# Fitting a helical minibinder to a bacterial acetyltransferase

How should a helix meet a surface where acids, bases and greasy side chains lie side by side? Covering a hydrophobic patch is usually favorable, but it can also strip water from neighboring charges, which then need new partners. That was the problem posed by this site on [ribosomal protein bS18]-alanine N-acetyltransferase from Eubacterium.

The target sequence, possibly a single domain of the protein: MVKIEKMSEKHIAQVAEIEESIFSVPWSQKAFKDSLELDNTAFYVAIEEEGVIGYCGVYKVMNSADITNVAVKKDKRKKGVAKQLLKEAIKDAKSEQIKEIMLEVRESNEAAIFLYKKIGFQSITKRKKYYKHPVEDAIIMLLKI

The starting binder, 81 residues long, with two helices at the interface: MSREERRERRRREALEKFREEFSEEAERMIEVLEDFLEEIEEAGGDPEKVAELVDQMEAVIRSFYRILKYAMEIFILHIKR

A model of the two together, with the target as the first chain:
Amino acid sequence: MVKIEKMSEKHIAQVAEIEESIFSVPWSQKAFKDSLELDNTAFYVAIEEEGVIGYCGVYKVMNSADITNVAVKKDKRKKGVAKQLLKEAIKDAKSEQIKEIMLEVRESNEAAIFLYKKIGFQSITKRKKYYKHPVEDAIIMLLKI
Amino acid sequence: MSREERRERRRREALEKFREEFSEEAERMIEVLEDFLEEIEEAGGDPEKVAELVDQMEAVIRSFYRILKYAMEIFILHIKR
């Protein structure tokens, strides 16, 4: 039913629409396109019935990476889509000899934090006032792999 | 507007965006590192806790490097266009 595949330009419009609906300071279509042109990024989309319902990105330098832009359409949450996206990203990171992955998440996003902890991420610090509209601290989480 | 004028405007806009992003992230880096130093100080002489905090601090430093490198790569991409 849900299929995970690599993001390409054909997905960008739908991805940007989801991004705008979720994040207060969303990436633009141009930002996604620019990121896809780099050779050390990897973006994944979750597809259901020909439509994008979620995505995530990975930026890699040397032996470490960040998970960026993790999102699932609101009406498609709690069905394991984010977990599938993250597991695919982590699998690929391991195959590329990445040893650690980091992410940021709103402090109030209990569901996401719970999922990340189940995957093996640990909270290590905060970035004060990282998020806007509303202003909120980010929890920095680290996964060693 | 001529092709050359459009190219110069894009490069100028790319520089402004790069400077803004770099400065903002550097300020955030300082805040996070200061929090780690405070936690290390509060750990007192507990060598196991201090070692754990230093390990986490190193991971955060690597993350800041990745974020800044991303900004630099995007900047270069736009300059080459």

Nothing was measured here; all structures and outcomes are computational predictions. In each trial, a script made one mutation in the incumbent, the best design up to that point.

## Trial 1: F36T

F36, on the binder's first helix, rested against target T125. With threonine in its place, the design was predicted to bind far worse. No reliable bound arrangement emerged, so the new contacts could not be read. The starting interface may have depended on the large ring for support.

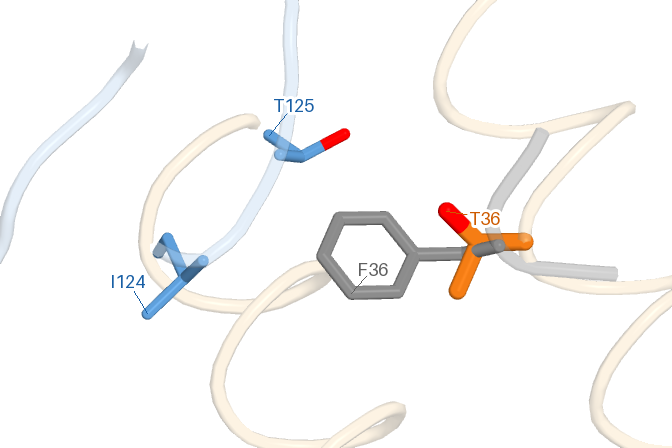
F36T near target I124 and T125, with the variant overlaid on the earlier design's pose, the old side chain in gray, the new one in orange and target residues in blue. Each close-up shows one of several predicted models, with close polar atoms joined by dashes; the text goes by what most predictions agree on, which may be fewer bonds.

## Trial 2: R66Y

R66, on the binder's second helix, lay against target Y59, V61, S64 and A65, hydrogen-bonded to S64 and the A65 backbone, and formed a salt bridge with target D66. Predicted affinity was much lower with tyrosine. This variant could not be placed with confidence either. A neutral ring probably could not replace arginine's combination of charge and hydrogen-bond donors.

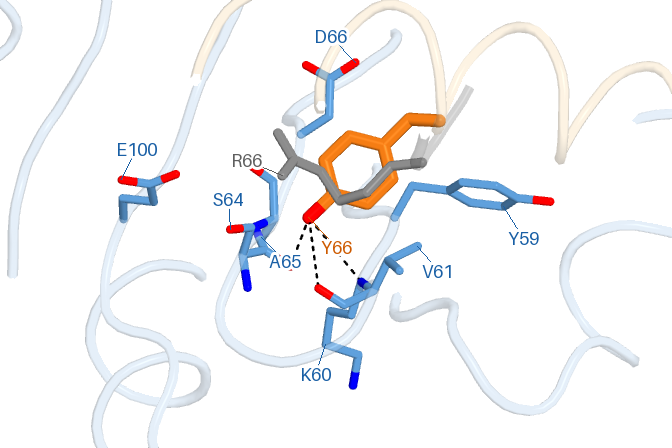
R66Y among target Y59, V61, S64, A65 and D66.

## Trial 3: E73V

Farther along the second helix, binder E73 touched target L38 and hydrogen-bonded to target Y59. Valine was predicted to be severely damaging, and the starting design remained the incumbent. The binding geometry was again uncertain, but valine's short side chain cannot make that hydrogen bond and is less suited to a helix, and either drawback could have contributed.

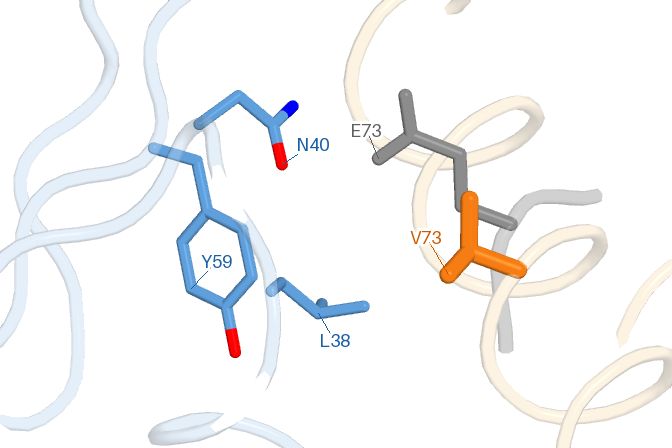
E73V beside target L38, N40 and Y59.

## Trial 4: I67K

I67, on the binder's second helix, only grazed target D66, E104 and R127. The lysine variant was expected to be a far stronger binder and became the incumbent.

K67 formed salt bridges with target D66 and E104, although it also approached the positive R127. Isoleucine had offered these charged groups no partner. A long, flexible side chain ending in an amine apparently gained enough from the acids to outweigh the nearby repulsion.

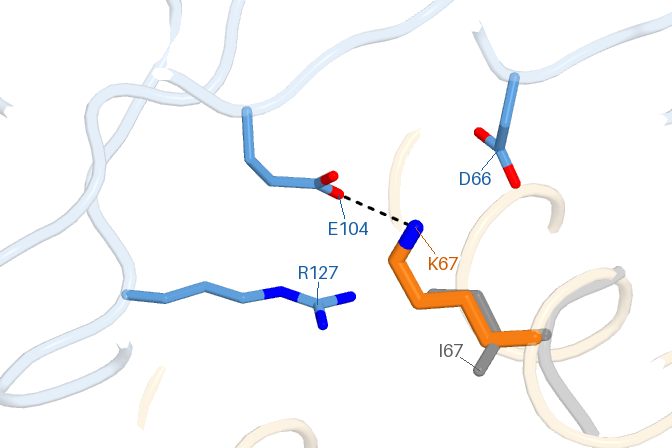
I67K facing target D66, E104 and R127.

## Trial 5: F36T

Threonine again replaced the binder's F36, which still leaned on target T125, this time with K67 present. The variant was predicted to bind worse. T36 made no consistent contact, and binder K67 lost its bridge to target D66. Threonine was probably too short to supply support that this incumbent still used.

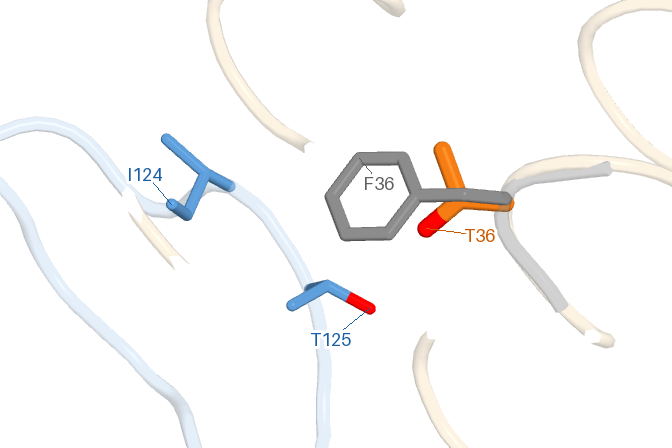
F36T next to target I124 and T125.

## Trial 6: F36L

Leucine offered a nonaromatic, hydrophobic replacement for binder F36 against target T125. It was predicted to be harmful. L36 only brushed target I124 and T125. Binder R66 gained a bridge to target E100 and binder Y70 settled against target S35, while K67's bridge to target D66 disappeared. In this background, hydrophobicity without the ring's reach seemed insufficient.

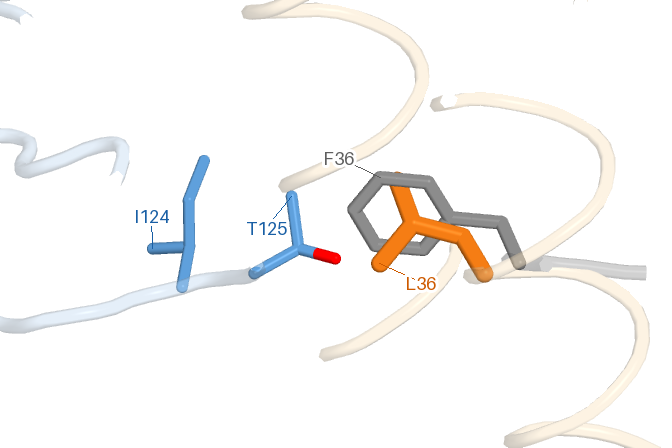
F36L next to target I124 and T125.

## Trial 7: Q56R

Binder Q56, on the second helix, lay against target I124. Arginine left predicted affinity about the same and was not kept. R56 preserved the contact and added a hydrogen bond to the I124 backbone, but binder A59 parted from target L142 and K67 lost its bridge to target D66. The gains and losses may have cancelled.

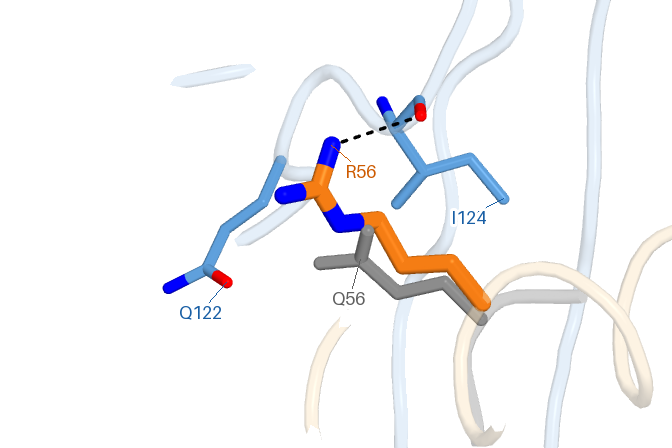
Q56R alongside target Q122 and I124.

## Trial 8: L77K

Near the end of the second helix, binder L77 rested on the acidic target residues D34 and E37. Lysine was predicted to be harmless, though no improvement, so the incumbent stood. K77 touched both acids and formed a salt bridge with E37, while binder R81 lost its own bridge to E37. Alongside small shifts elsewhere, this suggested that the acid had simply changed partners.

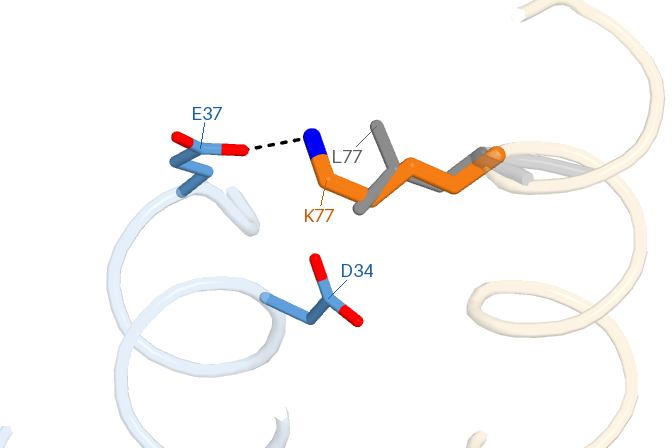
L77K against target D34 and E37.

## Trial 9: Y70F

Binder Y70, on the second helix, hydrogen-bonded to target S35 and nestled against target L38 and Y59, with a backbone hydrogen bond to the latter. Removing its hydroxyl was predicted to be tolerated, without displacing the incumbent. F70 lost the S35 hydrogen bond, retained the other contacts and packed against target W27 and S35. The hydroxyl appeared dispensable.

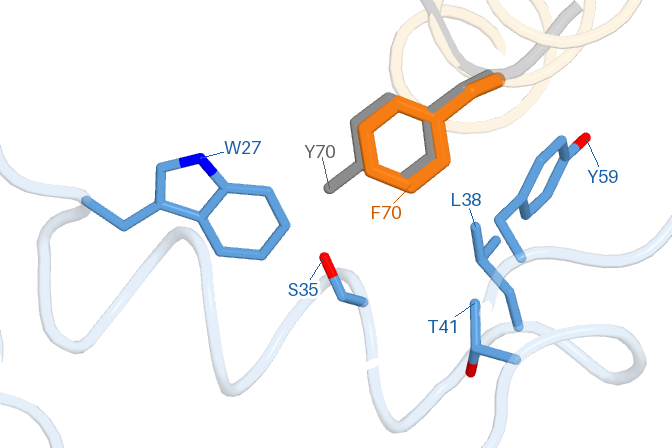
Y70F among target W27, S35, L38 and Y59.

## Trial 10: R28S

On the first helix, binder R28 pressed against target R127 and Y130, close to the positive target K132. Serine was predicted to be advantageous, and R28S/I67K became the incumbent.

S28 hydrogen-bonded to target R127. The likely benefit was replacing a positive charge in a basic neighborhood with a small, neutral partner. Binder K67 lost its bridge to target D66 here too, so that loss alone was a poor explanation for earlier setbacks.

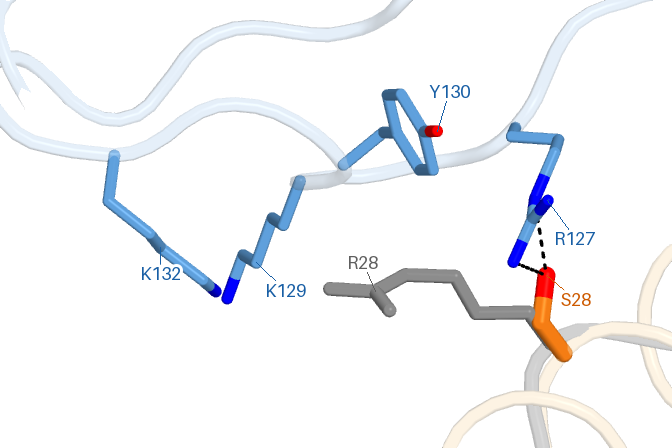
R28S near target R127, K129, Y130 and K132.

## Trial 11: A59V

Binder A59, on the second helix, touched target L142. The bulkier valine variant was expected to be a weaker binder. V59 reached target M102 as well as L142, and binder F64 met target R127, but binder D55 lost its salt bridge with target K144. A branched side chain may have shifted the helix at a cost that extra packing could not repay.

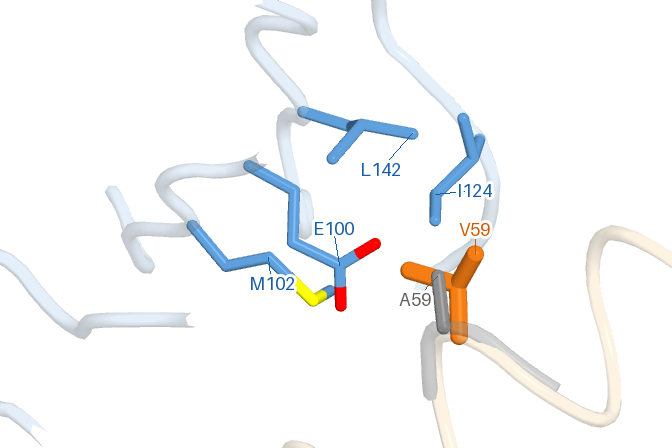
A59V facing target E100, M102, I124 and L142.

## Trial 12: D55E

Binder D55, on the second helix, paired with target K144. Lengthening it to glutamate made little difference to predicted affinity, and aspartate stayed. E55 maintained the salt bridge, while binder F64 gained contact with target R127. The flexible lysine could presumably accommodate either acid.

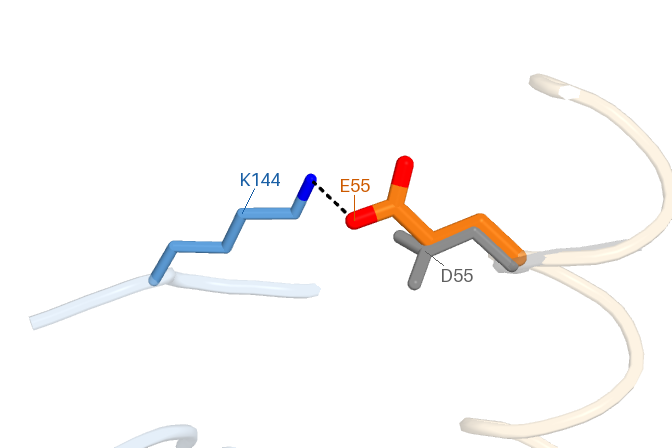
D55E opposite target K144.

## Trial 13: Y70F

Phenylalanine was tried again, now with S28 present, where binder Y70 contacted target S35, L38 and Y59. The variant was predicted to bind about as well as the incumbent and was not retained. F70 again exchanged the S35 hydrogen bond for contact with target W27. Binder K67 regained its bridge to target D66, with no evident net benefit.

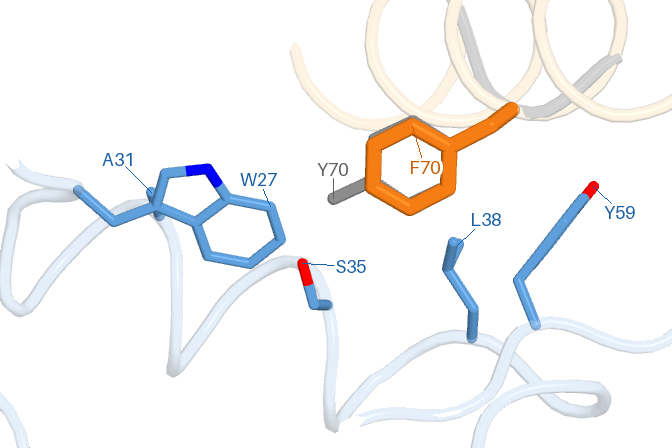
Y70F surrounded by target W27, A31, S35, L38 and Y59.

## Trial 14: Y70M

Methionine removed the ring of binder Y70 altogether from its seat beside target S35, L38 and Y59. This was predicted to be harmless, and the incumbent was unchanged. M70 made neither of tyrosine's hydrogen bonds but still lay against L38 and Y59, and K67's bridge to target D66 returned. Hydrophobic coverage, common to all three side chains, seemed to be this position's main job.

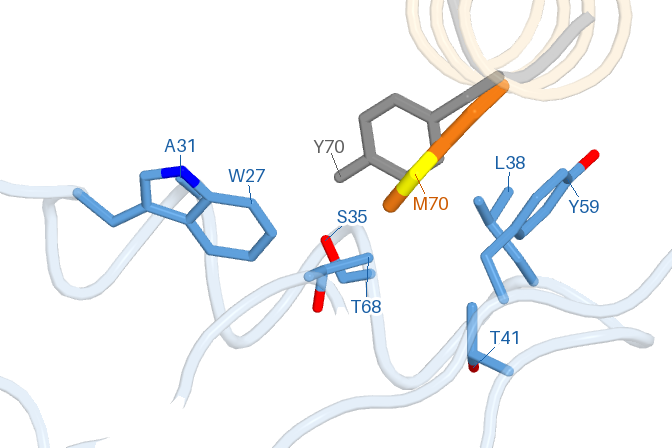
Y70M with target W27, S35, L38 and Y59 nearby.

## Trial 15: S63Y

Binder S63, on the second helix, hydrogen-bonded to target D66 and touched target M102. With the much larger tyrosine, predicted affinity was higher, and the mutation joined the incumbent.

Y63 spread across target M102, E104, R127 and I140 and hydrogen-bonded to E104 and R127. Tyrosine plausibly suited this mixed patch because its ring covered nonpolar surface while its hydroxyl engaged charged groups. Packing also shifted elsewhere: binder V60 and F64 met target I124 and R127, respectively, while binder V32 left R127 and A59 left target L142. Binder K67 no longer sat close to R127's like charge, which may also have helped.

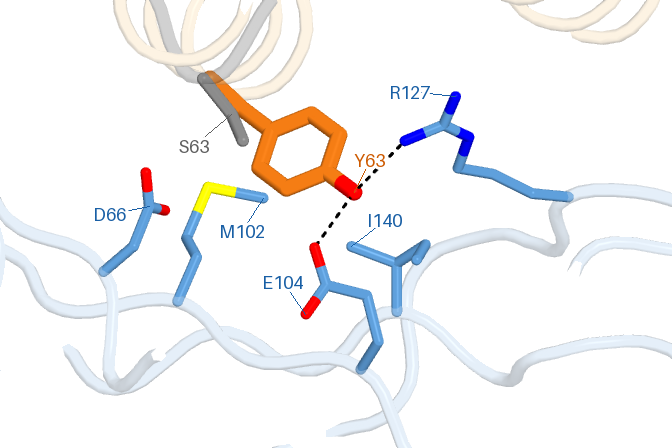
S63Y among target D66, M102, E104, R127 and I140.

## Trial 16: E24D

Binder E24, on the first helix, made only glancing contact with target R127. Aspartate was predicted to be neutral and was not carried forward. D24 remained just as peripheral, probably explaining the indifference, although binder V60 lost contact with target I124.

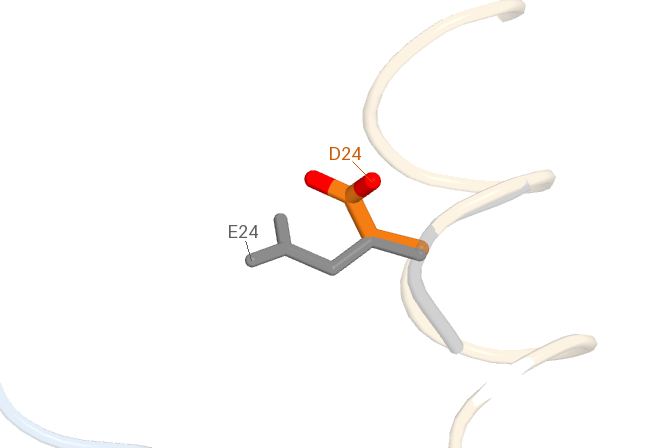
E24D, with no target residue close enough to be drawn.

## Trial 17: F36S

Binder F36, still resting on target T125, was cut down to serine. The mutation was predicted to be tolerated, with no gain, so phenylalanine stayed. S36 had no lasting contact; binder V32 returned to target R127, and binder V60 left target I124.

Local contacts did not explain why serine fared differently from threonine and leucine. Perhaps the interface, now carrying S28 and Y63, depended less on F36, but both the substitution and the background had changed.

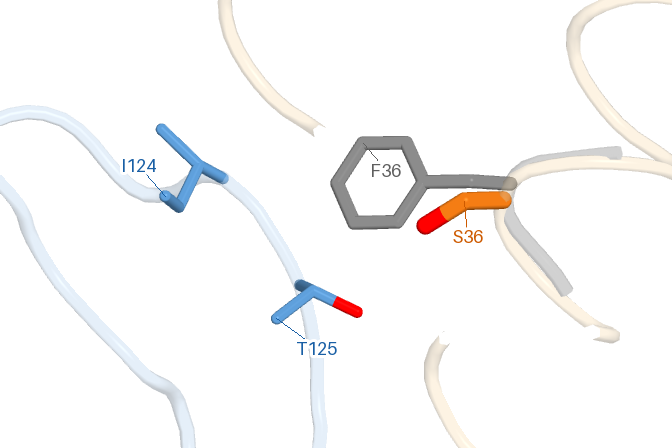
F36S next to target I124 and T125.

## Trial 18: R66H

Binder R66 still lay across target Y59, V61, S64, A65 and D66, with its hydrogen bonds and salt bridge intact. The histidine variant was predicted to bind worse. H66 touched the same residues and hydrogen-bonded to S64 and D66, but lacked the salt bridge and the A65 backbone bond. Binder Q56 also left target I124. As with tyrosine, a largely neutral ring seemed a poor substitute for arginine's charge and reach.

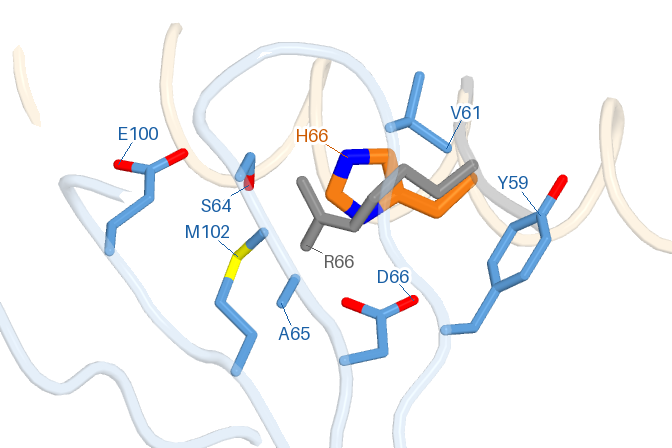
R66H among target Y59, V61, S64, A65 and D66.

## The final design: R28S/S63Y/I67K

The best design carried R28S/S63Y/I67K. It was predicted to bind far better than the start, with a confidently modelled interface.

Its sequence: MSREERRERRRREALEKFREEFSEEAESMIEVLEDFLEEIEEAGGDPEKVAELVDQMEAVIRYFYRKLKYAMEIFILHIKR

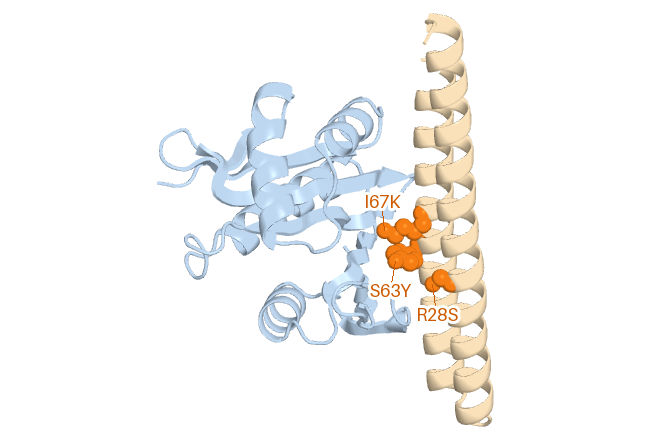
The final complex, with the target in pale blue, the binder in pale orange and the side chains of R28S/S63Y/I67K as orange spheres.

## What this target wants from a binder

The predictions favored an interface carried mainly by the binder's second helix: arginine at 66 for target D66 and the neighboring backbone, lysine at 67 for target E104, and tyrosine at 63 for the mixed patch around target M102 and R127. Beside target L38 and Y59, they favored glutamate over valine at binder position 73 and accepted tyrosine, phenylalanine or methionine at 70. Either acid served at binder position 55, opposite target K144.

On the first helix, the predictions preferred a small, neutral, polar residue at 28, beside target R127. Phenylalanine was the safest choice at 36, although the final background tolerated serine. The choices to avoid were arginine at 28, rings at 66 and branched bulk at 59. Added positive charge was predicted to help at 67, but brought no gain at 56 or 77, where new interactions came at the expense of existing ones.